# Fitting a nanobody to an acidic and hydrophobic site

A binder that approaches charged side chains and exposed backbone must make up for the water it displaces, while also fitting any nonpolar groups nearby. This site on a peptidase S24/S26A/S26B/S26C domain-containing protein poses both problems, with aspartates lying among valines, isoleucines and a pair of basic residues.

Target sequence: MSWADRAKEVLRGGKSTTVRPRGHSMKPKVNDGDLVTLQPAQADDLVVGDIVLVRVSGSDYLHLVKAIDGSRFQIGNNRGRINGWVGRNAIYGRAIKVEPT

Starting nanobody: QVQLVESGGALVQPGGSLRLSCAASGFTFGILSMRWYRQAPGKEREWVAGINIETGSTSYEDSVKGRFTISRDDARNTVYLQMNSLKPEDTAVYYCAAVVALDSNGLRRERYWGQGTQVTVSS

Predicted complex (target, then binder):
């Protein structure tokens, strides 16, 4: 069971949800414990710099779209680490609001 | 109403060049990205090239790298696709698409399509 499983289910149902991610890898765009509002996003509407709820190599992340190559998306954190490339089905939602804790 | 209008499609010989244009109008806040797609007869529409309007960053499908160049105008409402060294396999209807901001921070957004412009590469 992933920390994001409830959010993924809500997003698949076409509804907005919130998460409180932990860690420091997205600072200062997302700080530890911030309340992040997500909505379902069509992968074709994403742009570089979007914060997404995404699955990469079996793990769920709230990370950045670093590059776009057609229907494939490079995912990474805000500290220079690249998670890898994913297809459109790995992206569950897009952040539309980040509220400090 | 947001509109995208492609132009520049033509019949050309292999090895030739074409420049496609896509002019956007009717948006209030701005365009986030623009992309070119193409659709050959009997095939699914496929991505060709894209540009992030804010940064100017570009990307290309592998089969067109080194031959095609996407660029934008200074007003950020028109993009171009310069197509060099054209091959018969480049024959398709070429479509422009834009992701358009619906608010000042781009969080609300919508994708719009042009009508397409025919490119035919034939000897």
């Amino acid at each position: 069971m992933s920390w994001a499983d409830r959010a993924k289910e809500v997003l698949r149902g076409g509804k907005s949800t919130t998460v409180r991610p932990r860690g420091h890898s997205m600072k200062p765009k997302v700080n530890d414990g911030d309340l992040v509002t997500l909505q379902p996003a069509q992968a074709d509407d994403l742009v570089v710099g979007d914060i997404v709820l995404v699955r990469v190599s079996g793990s769920d992340y709230l990370h950045l779209v670093k590059a776009i190559d057609g229907s494939r998306f490079q995912i990474g954190n805000n500290r220079g680490r690249i998670n890898g490339w994913v297809g459109r089905n790995a992206i569950y939602g897009r952040a539309i609001k980040v509220e400090p804790t | 109403q947001v509109q995208l209008v492609e132009s520049g499609g033509a019949l050309v010989q292999p090895g030739g060049s074409l420049r496609l244009s896509c002019a956007a109008s009717g948006f209030t806040f701005g365009i986030l990205s623009m992309r070119w797609y193409r659709q050959a007869p009997g095939k699914e529409r496929e991505w060709v090239a894209g540009i992030n309007i804010e940064t100017g960053s570009t990307s290309y499908e592998d089969s067109v790298k080194g031959r095609f160049t996407i660029s934008r105008d200074d007003a950020r409402n028109t993009v171009y696709l310069q197509m060099n060294s054209l091959k018969p396999e480049d024959t398709a209807v070429y479509y422009c698409a834009a992701v358009v901001a619906l608010d000042s921070n781009g969080l609300r957004r919508e994708r719009y399509w042009g009508q397409g412009t025919q490119v035919t590469v034939s000897s």

All structures and outcomes here are predictions, with no binding experiment behind them. Residues are numbered sequentially along each chain, not by an antibody scheme.

At the start, the nanobody's Arg35 in CDR1 and Arg109 and Arg111 in CDR3 face the target's acidic stretch around Asp44, Asp45 and Asp50. Binder Leu107 lies along the target strand bearing Arg94 and Ile96, while binder Trp47 and Ser59 meet target residues Ile68 to Gly70. Each candidate is built from, and compared with, the working design, meaning the best so far.

## 1. N52F and R109Q

With N52F in CDR2 and R109Q, the candidate ranks far lower. Binder Asn52 only grazes target Val48, whereas Arg109 hydrogen-bonds to the target's Asp45 backbone and forms a salt bridge with its Asp50. Glutamine is shorter and uncharged, which may be the cost, but the candidate has no reliable binding mode to inspect.

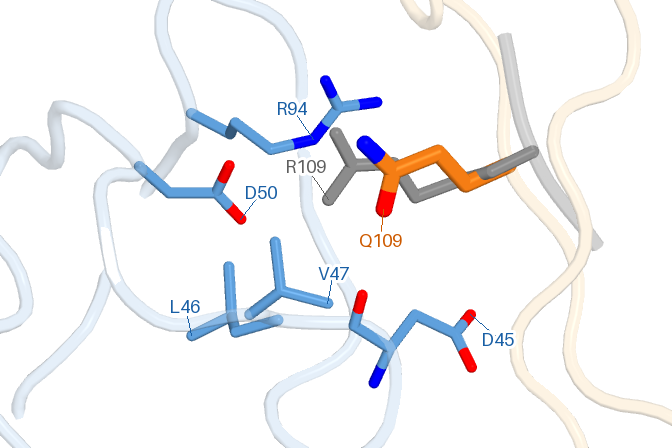
R109Q overlaid on the earlier pose near target Asp45, Asp50 and Arg94, with the old side chain gray, the new one orange and target residues blue. Dashes in these pictures mark polar contacts in a single prediction; the text goes by what most predictions agree on, which may be fewer bonds.

## 2. N52M, V99Y and R109S

Combining N52M, V99Y and R109S is predicted to weaken binding greatly. Serine cannot reproduce the arginine's salt bridge, and tyrosine adds bulk where CDR3's Val99 rests against target Asp45. Either could matter, but the new complex is too uncertain to tell.

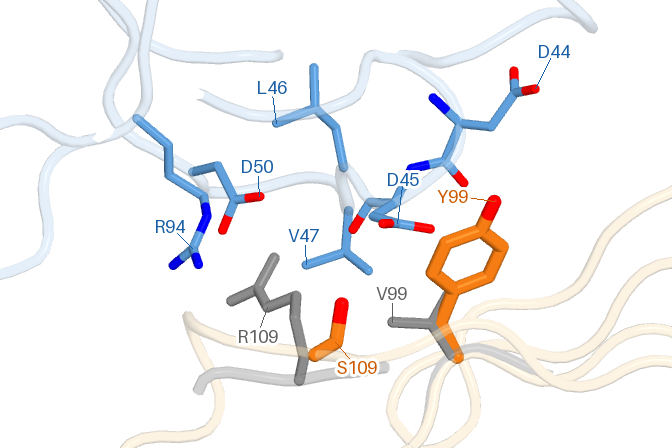
R109S and V99Y overlaid on the earlier pose, with target Asp45, Val47 and Asp50.

## 3. R35K, G106D and R109W

The trio R35K, G106D and R109W ranks far lower. Binder Arg35 normally hydrogen-bonds to the backbone of target Asp44 and Leu46, while binder Gly106 just brushes target Arg94. Replacing two bonded arginines at once plausibly loosens the interface, though no dependable pose emerges to show it.

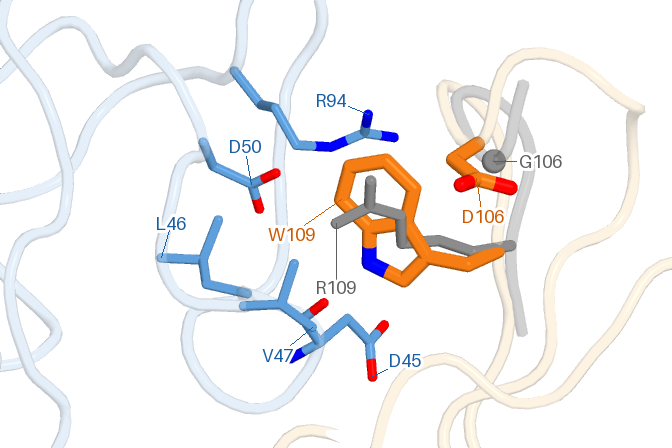
R109W and G106D overlaid on the earlier pose, with target Asp45, Asp50 and Arg94.

## 4. R35Y, N52Y and R109K

R35Y, N52Y and R109K leave the ranking about level and are not kept. Binder Lys109 preserves the links to the target's Asp45 backbone and Asp50 carboxylate. The binder's Tyr35 loses the arginine's backbone bonds, but its Tyr52 settles against target Val47, Val48 and Ile68, and its Leu107 gains contact with target Ala95 and Lys97. Added packing may offset the lost hydrogen bonds.

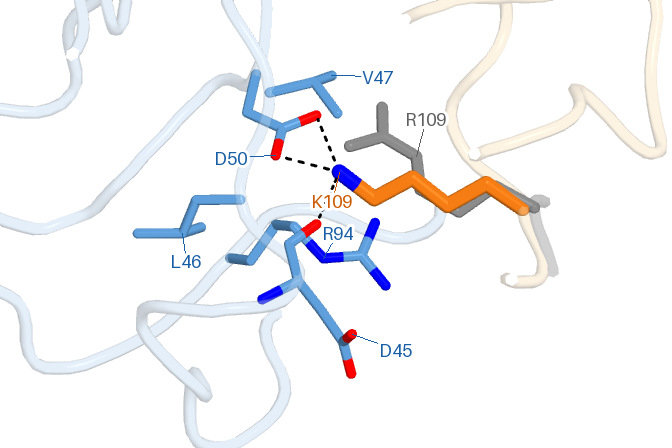
R109K near target Asp45, Asp50 and Arg94, with the old binder overlaid on the new pose.

## 5. R109Q

On its own, R109Q ranks far lower, and the nanobody can no longer be placed with confidence. This substitution is therefore enough to produce a drop like that of candidate 1. Glutamine probably cannot engage the target's Asp45 backbone and Asp50 side chain together, as arginine and lysine do.

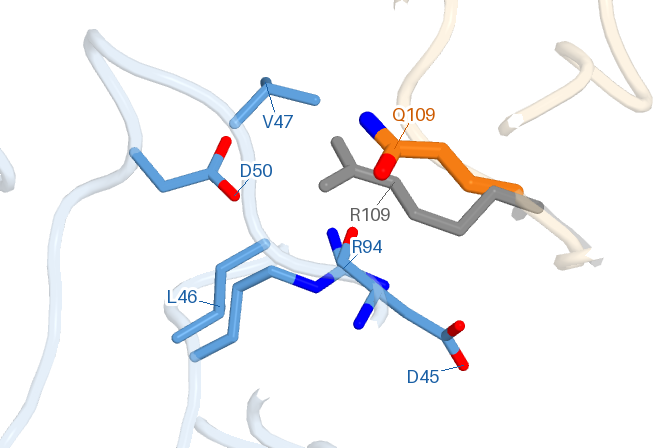
R109Q overlaid on the earlier pose, beside target Asp45, Asp50 and Arg94.

## 6. L32Y and G106Q

Pairing L32Y with G106Q is predicted to weaken binding sharply. Beforehand, CDR1's Leu32 makes only glancing contact with target Val47, as does CDR3's Gly106 with target Arg94. The larger replacements may crowd the site or reshape their loops, but without a trustworthy pose the cause stays open.

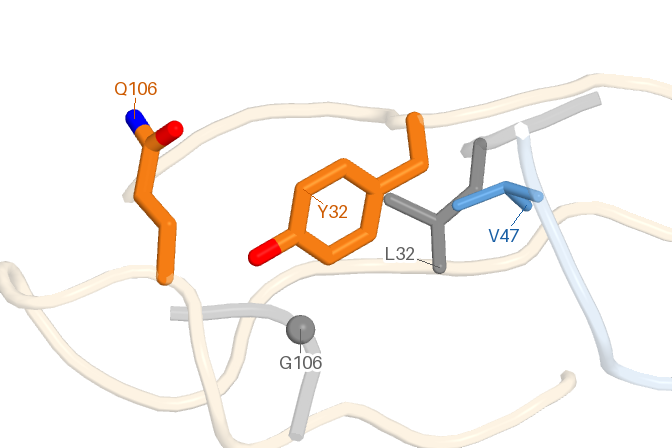
L32Y and G106Q, shown with target Val47.

## 7. R108P

The CDR3 substitution R108P ranks lower. Binder Arg108 has no lasting contact with the target and the candidate's placement is uncertain, so contacts do not explain the result. Proline restricts the backbone and lacks an amide hydrogen, which could disturb the neighbouring binder residues Leu107 and Arg109.

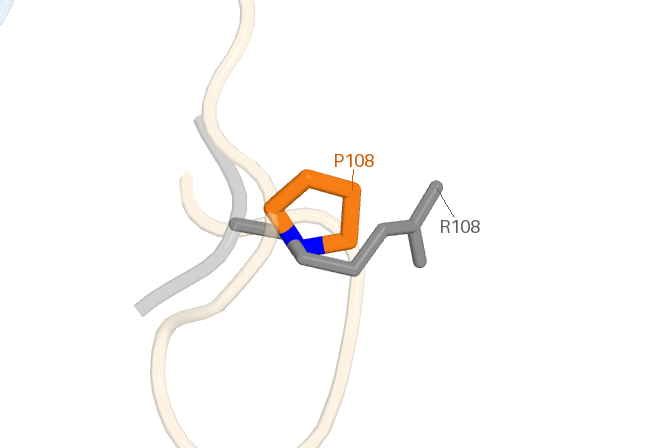
R108P, with no target residue near enough to be drawn.

## 8. N52E, V99I and R108Q

Together, N52E, V99I and R108Q rank far higher, and all three enter the working design. Where asparagine scarcely reached target Val48, binder Glu52 presses against it and hydrogen-bonds to its backbone. Binder Ile99, one carbon larger than valine, keeps contact with target Asp45 and extends to Val47, which the binder's Leu32 now also meets. Binder Gln108 adds a hydrogen bond to the backbone of target Ile96.

The gain plausibly comes from covering a nonpolar loop while pairing exposed backbone groups, although no single substitution can be credited.

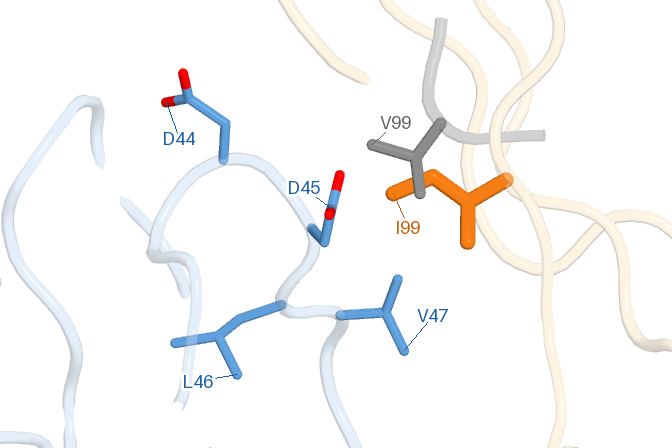
V99I beside target Asp44, Asp45, Leu46 and Val47.

## 9. S59K and L107I

Predicted binding is essentially unchanged by S59K and L107I, so neither is adopted. Binder Lys59 gives up serine's hydrogen bond to the target's Ile68 backbone. Binder Ile107 retains the backbone bond to target Arg94 and contact with Ile96, but no longer lies against Lys97. The binder's Gln108 also loses its hydrogen bond, while its Arg111 gains a salt bridge to target Asp44 that may compensate.

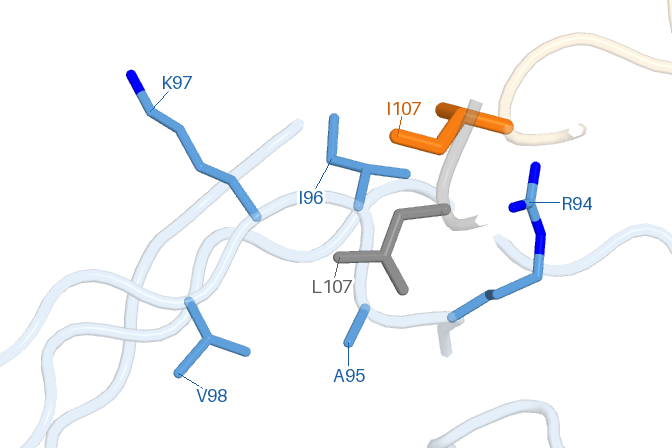
L107I alongside target residues Arg94 to Val98.

## 10. R109I

The candidate carrying R109I ranks far lower. Isoleucine still touches target Arg94, but it can form neither the hydrogen bond to the target's Asp45 backbone nor the salt bridge to its Asp50. Nonpolar contact alone seems insufficient here, even with binder Tyr37 newly meeting target Asp44.

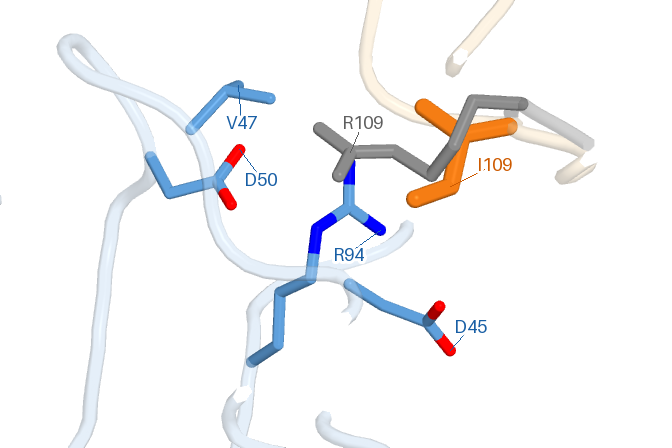
R109I among target Asp45, Val47, Asp50 and Arg94.

## 11. E110K and R111K

E110K with R111K is predicted to strengthen binding, and both are carried forward. Binder Lys111 keeps the salt bridge that arginine was making with target Asp45, and trades packing against target Asp44 for a hydrogen bond to its backbone. Binder position 110 has no persistent contact before or after, but reversing its charge may suit the nearby aspartates. The two effects cannot be separated.

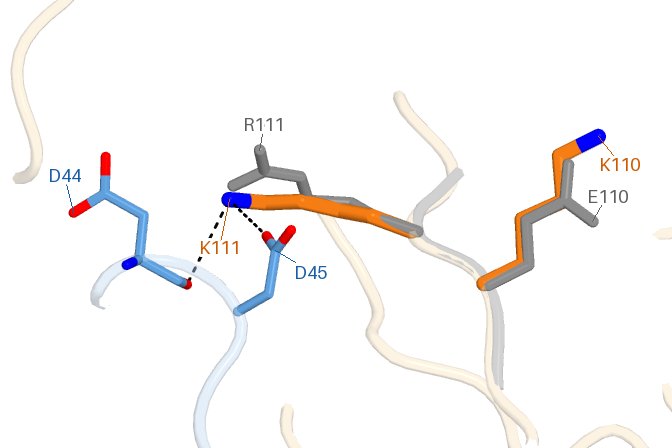
R111K and E110K, shown with target Asp44 and Asp45.

## 12. R35H

R35H ranks far below the working design. The shorter histidine hardly reaches target Asp44, and the bonds to the target's Asp44 and Leu46 backbone disappear. Binder Leu32 and Ile99 also lose their packing against target Val47, though binder Glu52 gains some, and binder Leu107 leaves target Lys97.

Arg35 thus appears to help seat the nanobody. Candidate 4 tolerates its loss, perhaps because other substitutions there supply extra packing.

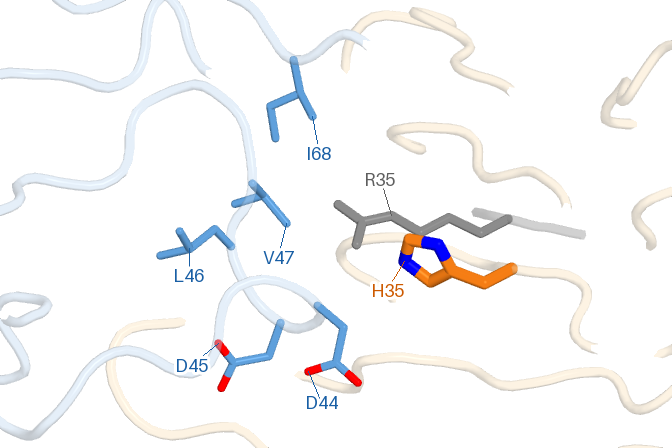
R35H near target Asp44, Leu46, Val47 and Ile68.

## 13. L32N

A large weakening of binding is predicted for L32N. Asparagine still sits against target Val47, and the binder's Tyr37 and Glu52 even gain contacts, so lost contacts are not the explanation. More likely, a polar amide is costly to strip of water and gets little in return from a valine side chain.

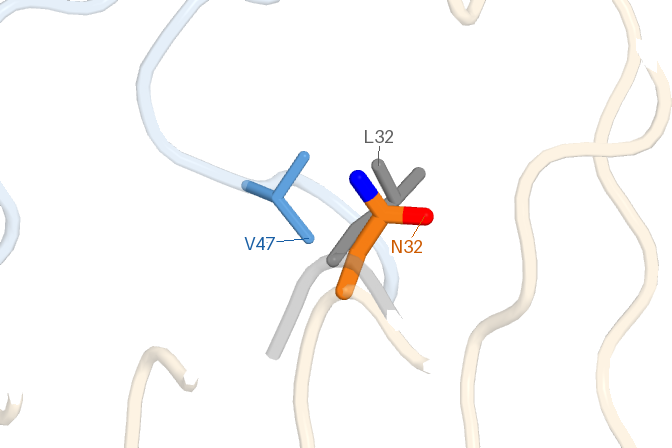
L32N next to target Val47.

## 14. S33M and I99F

Introducing S33M and I99F sends the ranking far lower. Binder Met33 lies against target Val47, which serine only skimmed, and binder Phe99 touches target Asp45 and Val47 just as isoleucine did. These contacts do not account for the drop, though two larger side chains may overfill the space around one valine.

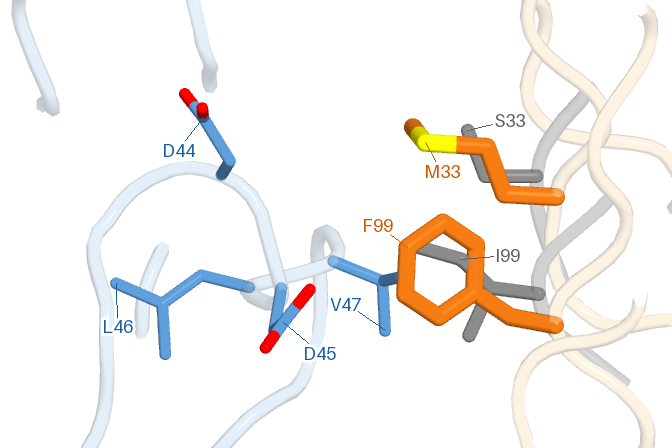
I99F and S33M, with target Asp45, Leu46 and Val47.

## 15. R109Y

R109Y ranks higher and joins the working design. Tyrosine keeps the hydrogen bond to the target's Asp45 backbone, hydrogen-bonds to its Asp50 and Arg94, and packs against both of those and Val47.

Arginine offered a salt bridge, but held its positive charge close to target Arg94. A neutral phenol probably avoids that repulsion while satisfying the same polar partners, which suggests that reach and hydrogen bonding matter more here than charge.

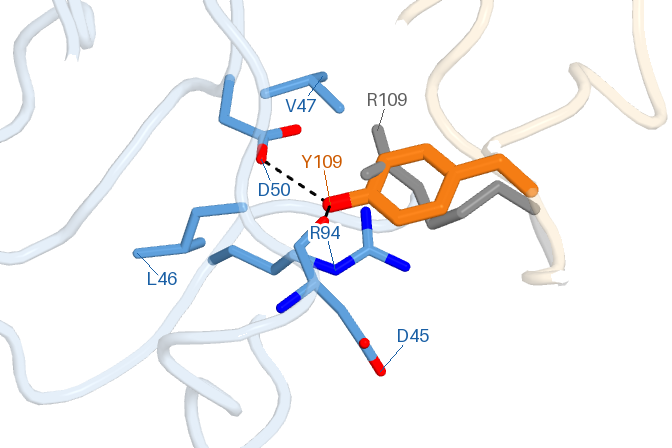
R109Y among target Asp45, Val47, Asp50 and Arg94.

## 16. E54V, Y109Q and K111R

The combination of E54V, Y109Q and K111R ranks far lower. Binder Gln109 hydrogen-bonds to target Asp50, but loses the bonds to target Asp45 and Arg94 and the contact with Val47. Binder position 54 makes no stable contact either way, and binder Arg111 keeps the salt bridge to target Asp45 while adding contacts with Asp44. Glutamine is the likeliest cause, in line with candidate 5.

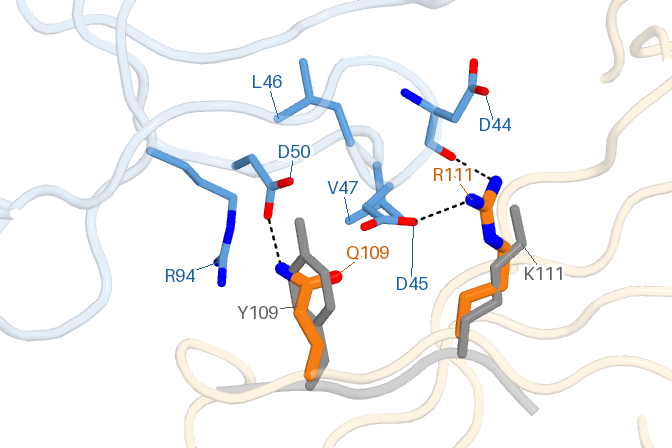
Y109Q and K111R, with target Asp44, Asp45, Asp50 and Arg94.

## 17. G30S and Y109R

G30S plus Y109R is predicted to weaken binding, so the working design stands. Neither residue at binder position 30 engages the target steadily. Binder Arg109 recovers its salt bridge with target Asp50, but again brings like charge near target Arg94 and lacks the ring's contact with Val47. Despite a new salt bridge from binder Lys65 to target Asp69, the result mirrors candidate 15.

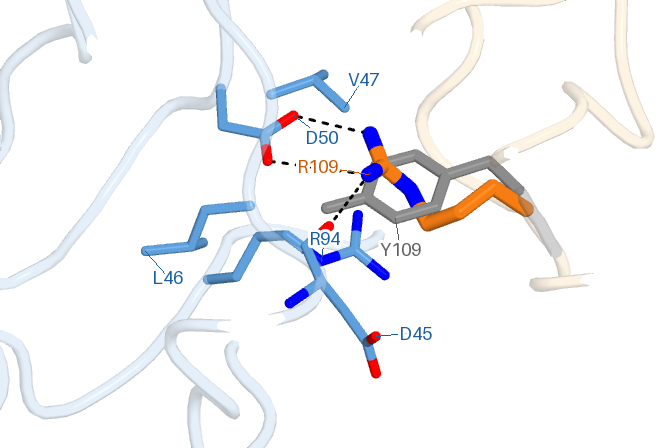
Y109R beside target Asp45, Val47, Asp50 and Arg94.

## What this target wants from a binder

The best design overall is candidate 15, which carries N52E, V99I, R108Q, R109Y, E110K and R111K. It ranks far higher than the starting nanobody, and its interface is predicted with confidence.

Final sequence: QVQLVESGGALVQPGGSLRLSCAASGFTFGILSMRWYRQAPGKEREWVAGIEIETGSTSYEDSVKGRFTISRDDARNTVYLQMNSLKPEDTAVYYCAAIVALDSNGLQYKKYWGQGTQVTVSS

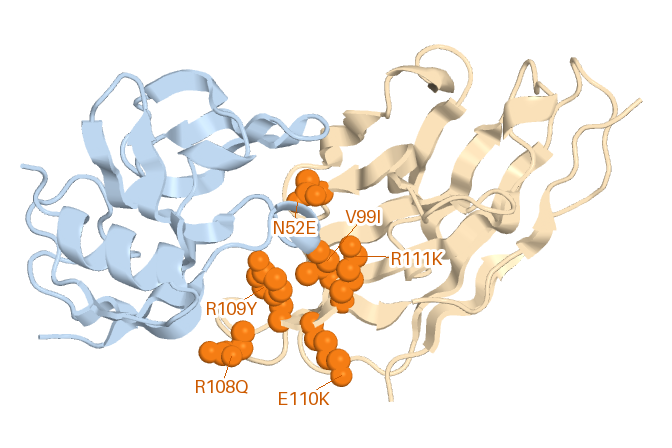
The whole final complex, with the target pale blue, the binder pale orange and the side chains that differ from the start as orange spheres.

The predictions favor hydrogen bonds to the target's exposed backbone: from binder Arg35 to target Asp44 and Leu46, from binder Glu52 to target Val48, and from binder Gln108 to target Ile96, with the binder's Leu107 lying along that same strand. At binder position 109 they favor a side chain that reaches both the target's Asp45 backbone and its Asp50. Tyrosine does best, arginine serves, and lysine appears workable.

Around target Val47, the preference is for medium-sized aliphatic residues such as the binder's Leu32 and Ile99. Near the target's Asp44 and Asp45, lysines at binder positions 110 and 111 are favored as a pair.

On the binder, the predictions argue against glutamine or isoleucine at 109, histidine at 35, asparagine at 32 and proline at 108. Aromatic bulk at 32 or 99 and serine or tryptophan at 109 also look unfavorable, although these appear only alongside other substitutions.